The target is an exonuclease domain-containing protein from Archaeoglobi.

Target sequence: MEGNLRKIQFLSVDLETTGLNQKKDEIIAIGAVPIVGTRIMAGESYYRLLRPEKFKFESMKFHGLDPARLKTANNFSEIAEEVVELLRGKVLVGYAVEIDYGFLKRALKKEGYKLENRRIDVIDFERAVCYILGERPVEKMSLDSLAKKYKIDVSYRHNALADAFITAQIFQFQLLKILKYGIKTINMLFDLLKRVERDRHYHIF

Starting nanobody, numbered sequentially along the chain: QVQLVESGGGLVQAGGSLRLSCAASGFTGSIYSMAWYRQAPGKEREWVAAIYIQSGSTKYADSVKGRFTISRDNAKNTVYLQMNSLKPEDTAVYYCYVSATYPYWGQGTQVTVSA

Here is the predicted structure of the unmutated complex.
């Protein structure tokens, strides 16, 4: 079965940045957790602190990161190739994943790499799960509210790797639910996601 | 327990050659890259060369291109740095670097190149 969801390589990704402006702000941490089908590959996780080029140090204390550790960390250019290899062939999974994807795409472009991965936001996936189950989604979904719904421990929520693990577990529950419903291929999943978004435009009743 | 064991450093005349080795053990997950860094007295640590495990790609600092070659033995998780045409400016402590879930650093091995 081509595109069998149980064989797809997913990657849960979360970033910490100096701000939200993809053109001016920089990646300072990458957390990533591989997922093969429904199996979370915790032993193959990836975490890197990154030394920013232009960042002013004082604002970093808000993130709980030691400035001395950031100053001695690798810069993005030094790890760009391994990040490309980490992402290669993966469907990216995240919370607000388009923000993180934008940061990665811009950073890799500066290093001469083109990023083209498909993405799934766990918020969009939750809407699709609710749609097929006939449930109303919570109006203001967050990583915390989704973790609570699926009874996932968030006591360790303090860095990009921890958030990537929480997101991976949310995704695992969501994926198991759609598999039970009969959505078995990656193309069927993306078709479902598109259909749910289209139906949000055409509410009758 | 993760261990990085470096060897091959020493004293050599300018124009000579050395081969550094770093044996990595105790990793339970994937290794993404292996690299060499160096630090001369009174200077910042600098990147020298890297090898990326999935692609086999190699990259070099401009100061060592054409003189240094990085290679690996994946079966043993061992990375090598062949250093040819050595110059006094290459004198430094050379550090093995292994990128897995977290970055790991070796203890360093001294390379001294005499005029």
């Amino acid at each position: 079965m081509e595109g069998n969801l149980r064989k797809i390589q997913f990657l849960s990704v979360d970033l910490e940045t100096t701000g939200l402006n993809q053109k001016k702000d920089e990646i300072i941490a990458i957390g990533a957790v591989p997922i093969v089908g429904t199996r979370i590959m915790a032993g193959e996780s990836y975490y890197r602190l990154l030394r920013p080029e232009k960042f002013k140090f004082e604002s970093m204390k808000f993130h709980g990161l030691d400035p001395a550790r950031l100053k001695t960390a690798n810069n993005f250019s030094e790890i760009a190739e391994e990040v490309v290899e980490l992402l290669r062939g993966k469907v990216l999974v995240g919370y607000a994943v388009e923000i993180d994807y934008g940061f990665l795409k811009r950073a890799l472009k500066k290093e001469g790499y083109k990023l083209e991965n498909r993405r799934i936001d766990v918020i969009d996936f939750e809407r699709a799960v609710c749609y097929i189950l006939g449930e109303r989604p919570v109006e203001k979904m967050s990583l915390d509210s989704l973790a609570k719904k699926y009874k996932i421990d968030v006591s360790y929520r303090h860095n990009a790797l921890a958030d990537a693990f929480i997101t991976a577990q949310i995704f695992q529950f969501q994926l198991l639910k759609i598999l039970k419903y009969g959505i078995k291929t990656i193309n069927m999943l993306f078709d479902l996601l598109k259909r749910v978004e289209r139906d949000r435009h055409y509410h009758i009743f | 327990q993760v261990q990085l064991v470096e060897s091959g450093g020493g004293l050599v005349q300018a124009g000579g050659s050395l081969r550094l080795s770093c044996a990595a053990s105790g990793f339970t997950g994937s290794i993404y890259s292996m690299a060499w860094y160096r630090q001369a007295p009174g200077k910042e640590r600098e990147w020298v060369a890297a090898i990326y495990i999935q692609s086999g790609s190699t990259k070099y600092a401009d100061s060592v291109k054409g003189r240094f070659t990085i290679s690996r033995d994946n079966a043993k998780n061992t990375v090598y740095l062949q250093m040819n045409s050595l110059k006094p400016e290459d004198t430094a402590v050379y550090y093995c670097y292994v990128s897995a879930t977290y970055p790991y650093w070796g203890q360093g091995t001294q390379v001294t190149v005499s005029a």

All structures and binding changes described here are computed predictions, and none has been checked by experiment.

## Position 102

Q: What does p.Tyr102Asp do in the binder's CDR3?

A: It is predicted to weaken binding. Tyr102 rests against target Tyr47, whereas aspartate only grazes Tyr47 and Arg48. A nearby positive charge apparently cannot repay the loss of aromatic packing. The starting design remains the parent.

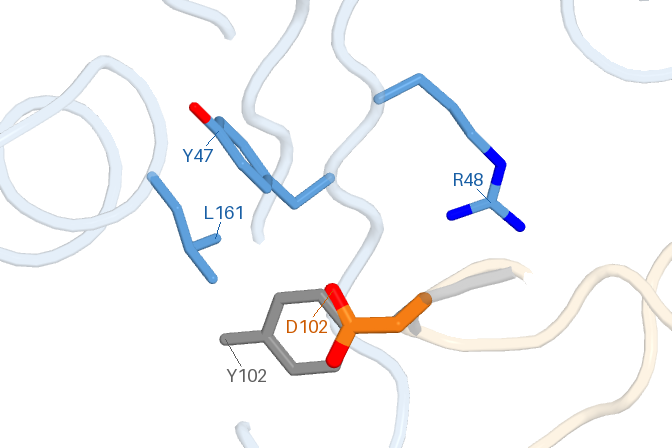
Close-up of p.Tyr102Asp near target Tyr47, Arg48 and Leu161, with the old side chain gray, the new one orange and target residues blue. In every panel, a dashed line is a polar contact in that particular model; the description keeps to bonds found in a majority of the models.

## Position 32

Q: Can isoleucine replace a CDR1 tyrosine, as in p.Tyr32Ile?

A: The calculation strongly disfavors it and finds no reliable pose. In the parent, which is retained, Tyr32 hydrogen-bonds to the backbone of target Glu44 and packs against Tyr46 and Leu86. Isoleucine is hydrophobic but probably too short, and it has no hydroxyl.

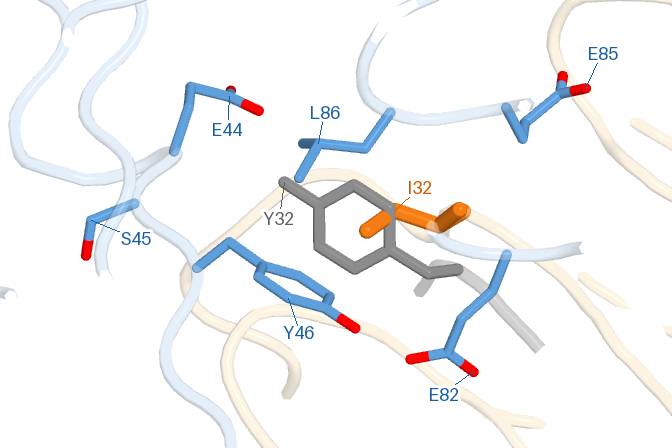
Close-up of p.Tyr32Ile with target Glu44, Tyr46 and Leu86.

## Position 57

Q: How does p.Ser57Lys fare in CDR2?

A: Predicted affinity increases. Serine hydrogen-bonds to Glu81 on a target helix, while lysine lies against that residue and forms a salt bridge with it. A long, positive side chain plausibly suits a helix face that also carries Glu82 and Glu85. This variant becomes the parent.

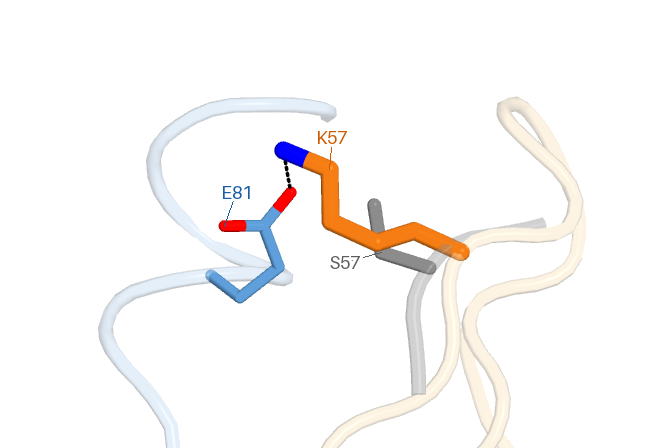
Close-up of p.Ser57Lys with target Glu81.

## Positions 29, 97 and 99

Q: What follows from p.Gly29Phe/p.Tyr97Phe/p.Ser99Met, spanning CDR1 and CDR3?

A: The variant is a far poorer predicted binder, with no trustworthy pose, and is dropped. Binder Gly29 only brushes target Gly43, but Tyr97 hydrogen-bonds to target Asn74, and Ser99 to Arg48 and Glu82. Losing both hydroxyls may be costly, though no single mutation can be blamed.

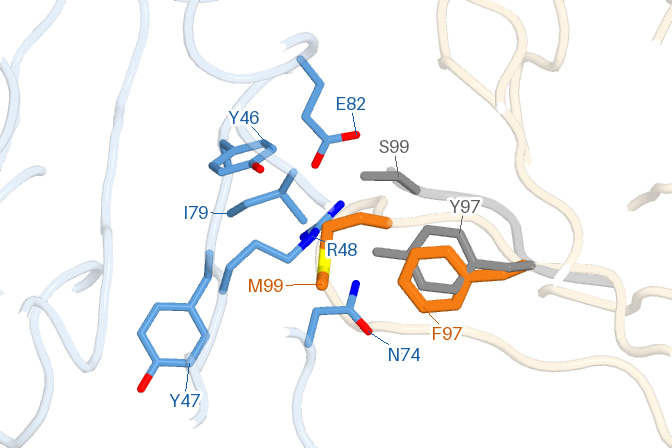
Close-up of p.Tyr97Phe/p.Ser99Met laid onto the parent's pose, with target Arg48, Asn74 and Glu82.

## Position 103

Q: What happens when p.Pro103Asp adds a negative charge to CDR3?

A: It is predicted to stabilize the complex and is carried forward. Like proline, aspartate packs against target Arg48, and binder framework residue Arg45 gains a hydrogen bond to target Asn74. No salt bridge to Arg48 appears, so the benefit may come from looser charge attraction or a small repositioning.

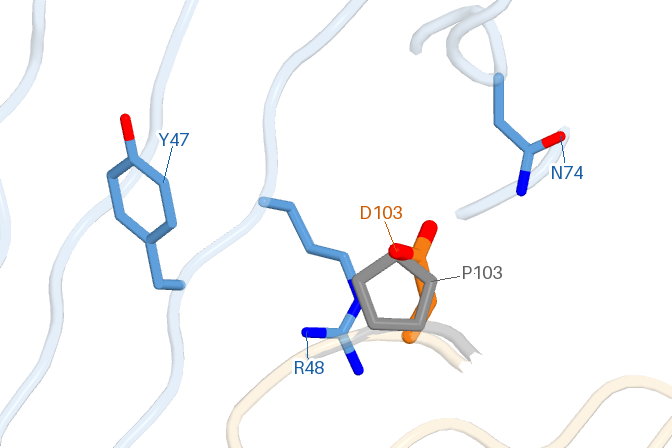
Close-up of p.Pro103Asp with target Tyr47, Arg48 and Asn74.

## Position 99

Q: Does CDR3 accommodate p.Ser99Tyr?

A: Predicted affinity decreases sharply, and no dependable pose emerges. Ser99, which stays, bridges target Arg48 and Glu82 with hydrogen bonds. Tyrosine also has a hydroxyl, but at the end of a large ring that probably does not fit between the target's strand and helix.

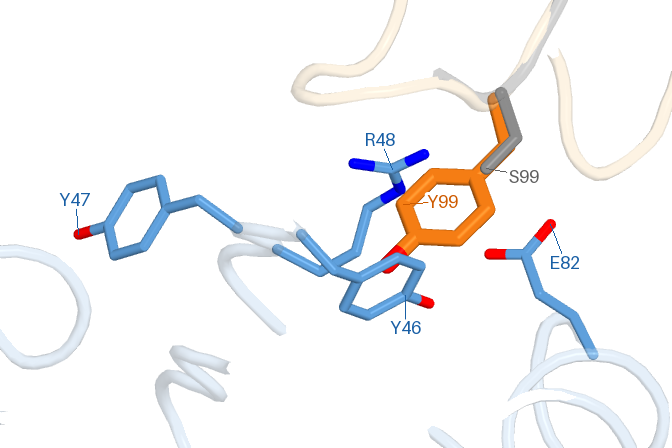
Close-up of p.Ser99Tyr laid onto the parent's pose, with target Tyr46, Arg48 and Glu82.

## Position 103 again

Q: How does the neutral amide of p.Asp103Asn compare?

A: It is disfavored by the calculation. Asparagine still packs on target Arg48 and adds a hydrogen bond to Asn74, while binder Tyr37 gains contact with target Glu78. However, binder Arg45 loses its hydrogen bonds to target Asn74 and the Thr72 backbone. The charge may help hold that arrangement, and Asp103 is kept.

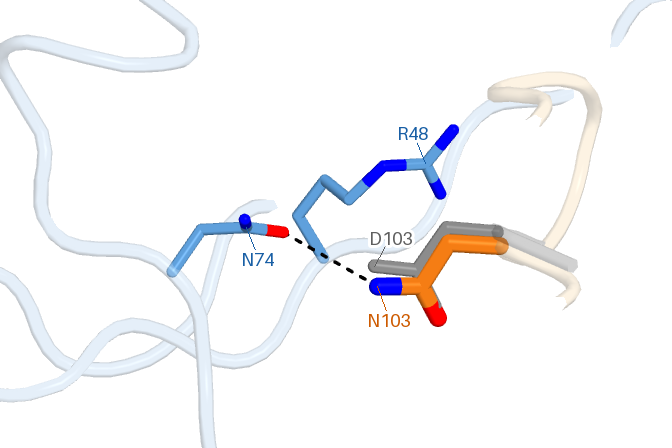
Close-up of p.Asp103Asn with target Arg48 and Asn74.

## Position 101

Q: What is the effect of p.Thr101His in CDR3?

A: It is predicted to weaken binding greatly, so threonine stays. Histidine preserves threonine's contacts with target Ser45 and its main-chain hydrogen bonds to Tyr47 and Arg48. It even adds a hydrogen bond to Ser45, and binder Ser30 gains one to target Glu44. The contacts do not explain this result, though the bulkier ring may cause strain.

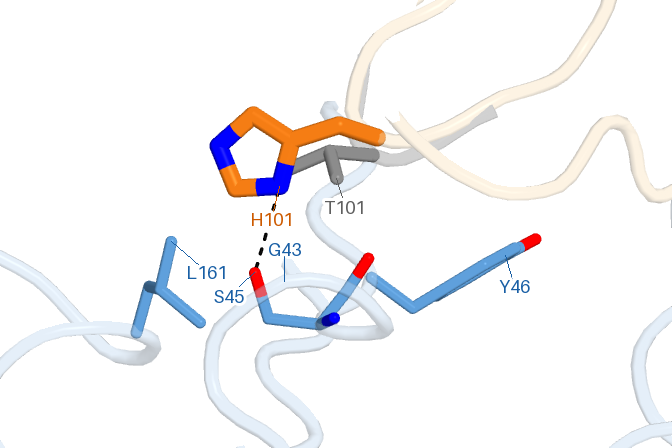
Close-up of p.Thr101His with target Ser45, Tyr46 and Leu161.

## Positions 30, 52 and 101

Q: How does p.Ser30Arg/p.Tyr52Arg/p.Thr101Trp, with a mutation in each CDR, perform?

A: It is heavily disfavored by the calculation, yields no credible pose and is discarded. In the parent, Ser30 skims target Gly43 and Glu44, while Tyr52 lies across Glu81, Glu82 and Glu85. Arginines might complement these acids, but the Tyr52 ring is lost and tryptophan may crowd target Ser45. These effects cannot be separated.

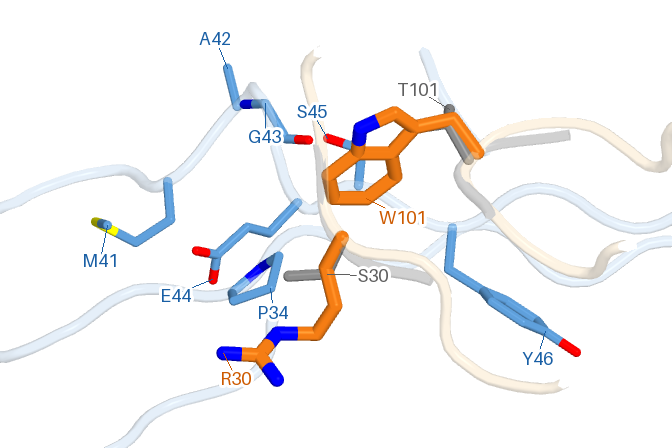
Close-up of p.Ser30Arg/p.Thr101Trp laid onto the parent's pose, with target Gly43, Glu44 and Ser45.

## Positions 29, 30 and 58

Q: What comes of p.Gly29Asn/p.Ser30Thr/p.Thr58Leu in CDR1 and CDR2?

A: This is a better predicted binder and becomes the parent. Where the old CDR1 residues hardly reach the target loop, Asn29 packs on Gly43, and Thr30 pairs backbones with Gly43 and packs on Glu44. Binder Thr101 also gains a hydrogen bond to target Ser45. Position 58 makes no lasting target contact before or after. A closer CDR1 fit is the likely reason, but the three mutations share the credit.

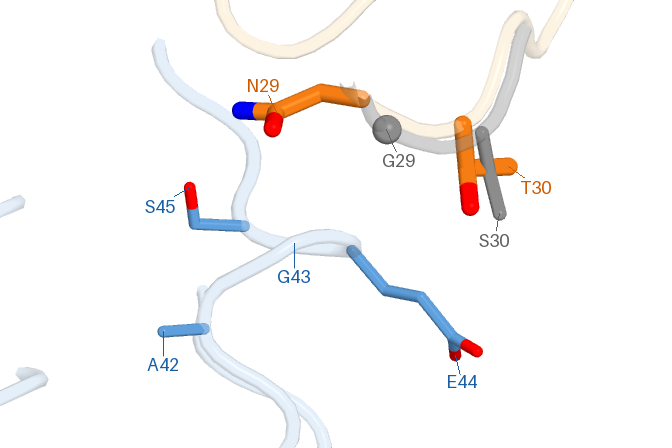
Close-up of p.Gly29Asn/p.Ser30Thr with target Gly43, Glu44 and Ser45.

## Position 30

Q: What does stiffening CDR1 with p.Thr30Pro do?

A: Predicted affinity decreases, and Thr30 is retained. Proline still packs on target Glu44, but the backbone hydrogen bond to Gly43 disappears, plausibly because proline has no amide hydrogen. Binder Tyr32 gains a bond to the target Ser45 backbone but leaves Leu86, and binder Thr101 loses a bond to Ser45.

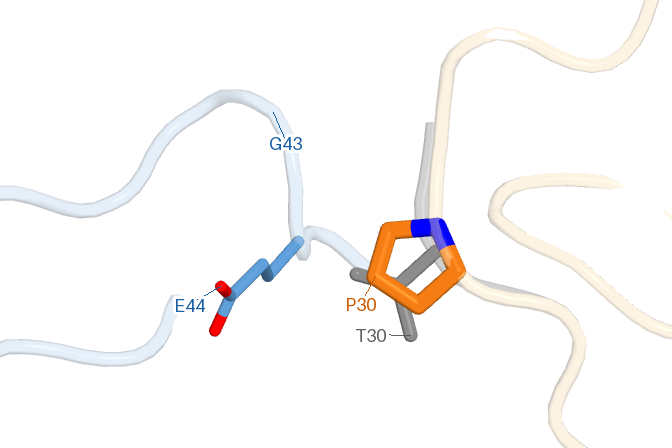
Close-up of p.Thr30Pro with target Gly43 and Glu44.

## Positions 32, 52 and 59

Q: What is the result of p.Tyr32Phe/p.Tyr52Phe/p.Lys59Ser in CDR1 and CDR2?

A: It is predicted to destabilize the complex severely and is not adopted. Phe32 loses tyrosine's bond to the target Glu44 backbone and shifts from Tyr46 toward Glu85. Phe52 keeps its packing on the helix, and Ser59 hydrogen-bonds to target Glu81, where lysine packed.

Binder Arg45 and Lys57 gain salt bridges to target Glu78 and Glu85, but Arg45 releases Thr72, and binder Tyr37 trades target Asn74 for the Glu78 backbone. The missing Tyr32 hydroxyl may drive this shift, although it is not tested alone.

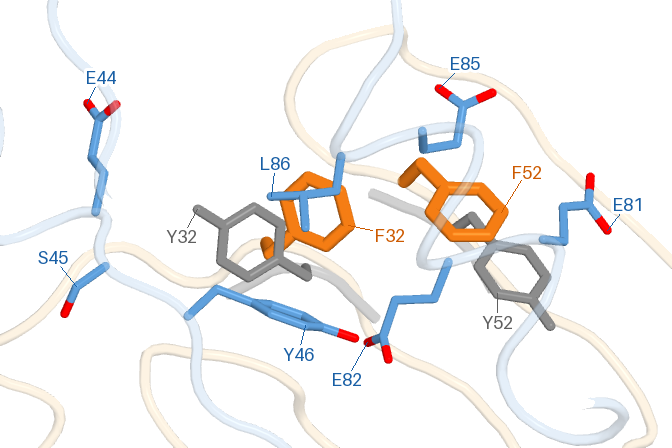
Close-up of p.Tyr32Phe/p.Tyr52Phe with target Glu44, Tyr46, Glu82, Glu85 and Leu86.

## Positions 33, 55 and 97

Q: How does the design respond to p.Ser33Gln/p.Ser55Ala/p.Tyr97Leu, spread over all three CDRs?

A: Predicted affinity decreases steeply, with no convincing pose, and the parent stands. Binder Ser33, Ser55 and Tyr97 hydrogen-bond to target Glu82, Glu85 and Asn74, respectively. Alanine and leucine side chains cannot do so, and glutamine may be too long. Which change matters most is unresolved.

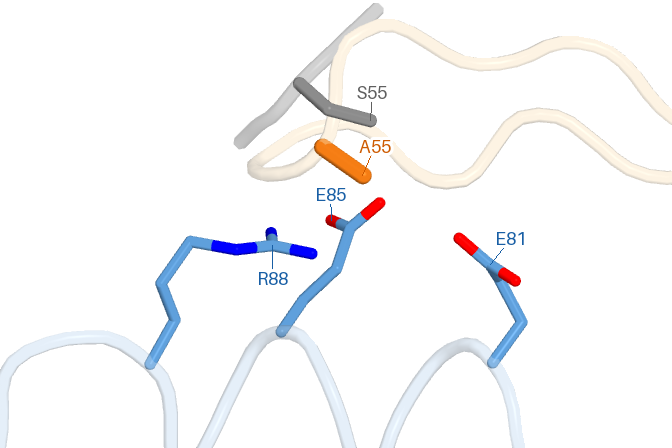
Close-up of p.Ser55Ala laid onto the parent's pose, with target Glu81, Glu85 and Arg88.

## Position 54

Q: What does an aromatic ring in CDR2, from p.Gln54Tyr, bring?

A: It makes a poorer predicted binder, so glutamine stays. Both residues make only glancing contact with target Glu85. The ring finds no new partner, but the contacts offer no clear reason for the decline.

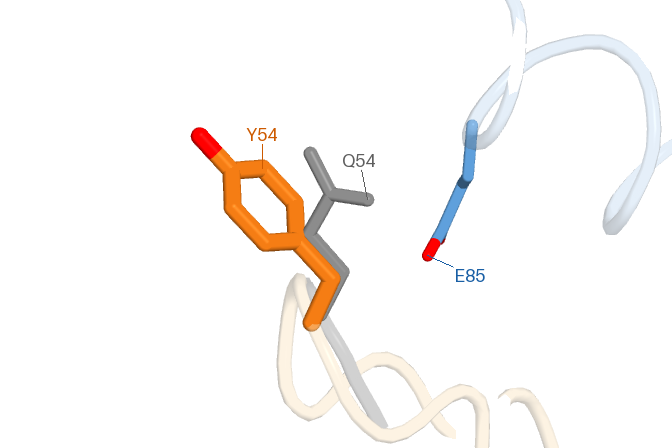
Close-up of p.Gln54Tyr with target Glu85.

## Position 101 again

Q: How does p.Thr101Tyr fare in CDR3?

A: The calculation strongly disfavors it, and it is set aside. Tyrosine keeps the main-chain bonds to target Tyr47 and Arg48 and reaches Leu161, but loses threonine's hydrogen bonds to Ser45. Binder Thr30 lets go of target Gly43, although Asn29 bonds to it instead, and binder Lys59 gains bonds to target Glu81 and Tyr113. Together with histidine, this suggests that position 101 suits a compact side chain.

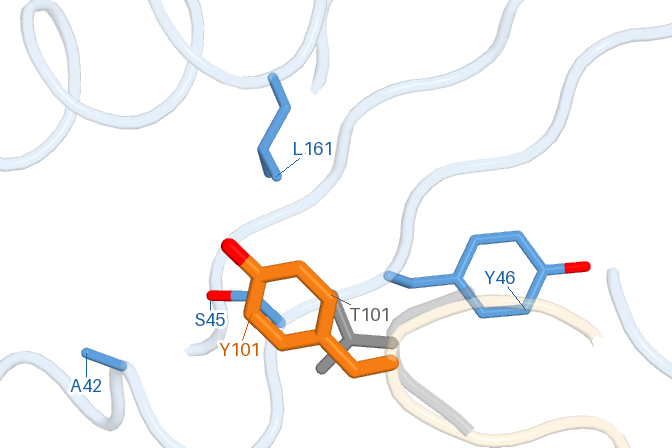
Close-up of p.Thr101Tyr with target Ser45, Tyr46 and Leu161.

## The resulting design

The best design overall carries p.Gly29Asn/p.Ser30Thr/p.Ser57Lys/p.Thr58Leu/p.Pro103Asp. It is a far better predicted binder than the starting nanobody, and its interface is modelled with confidence.

Final sequence: QVQLVESGGGLVQAGGSLRLSCAASGFTNTIYSMAWYRQAPGKEREWVAAIYIQSGKLKYADSVKGRFTISRDNAKNTVYLQMNSLKPEDTAVYYCYVSATYDYWGQGTQVTVSA

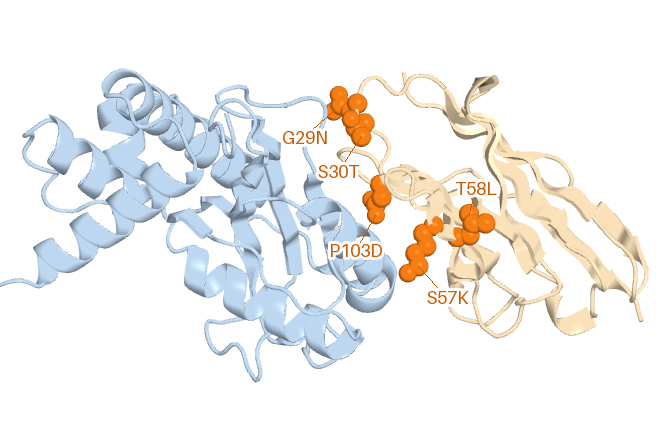
The whole final complex, with the target pale blue, the binder pale orange and side chains that differ from the start as orange spheres.

## What this target wants

Along the target's strand, the predictions favor a CDR3 that pairs backbones with Tyr47, using small hydroxyl residues at binder positions 99 and 101, an aromatic ring at 102 and aspartate at 103, beside target Arg48.

On the acidic helix, they favor lysine at binder position 57, with Ser33, Tyr52 and Ser55 supplying hydrogen bonds and packing. At the target's Gly43–Glu44 loop, they favor binder Tyr32 and a close-fitting Asn29 and Thr30. Binder Tyr37, Arg45 and Tyr97 hold target Asn74.

The predictions argue against large rings at binder positions 99 and 101, proline at 30, tyrosine at 54, and removing several hydrogen-bonding hydroxyls at once.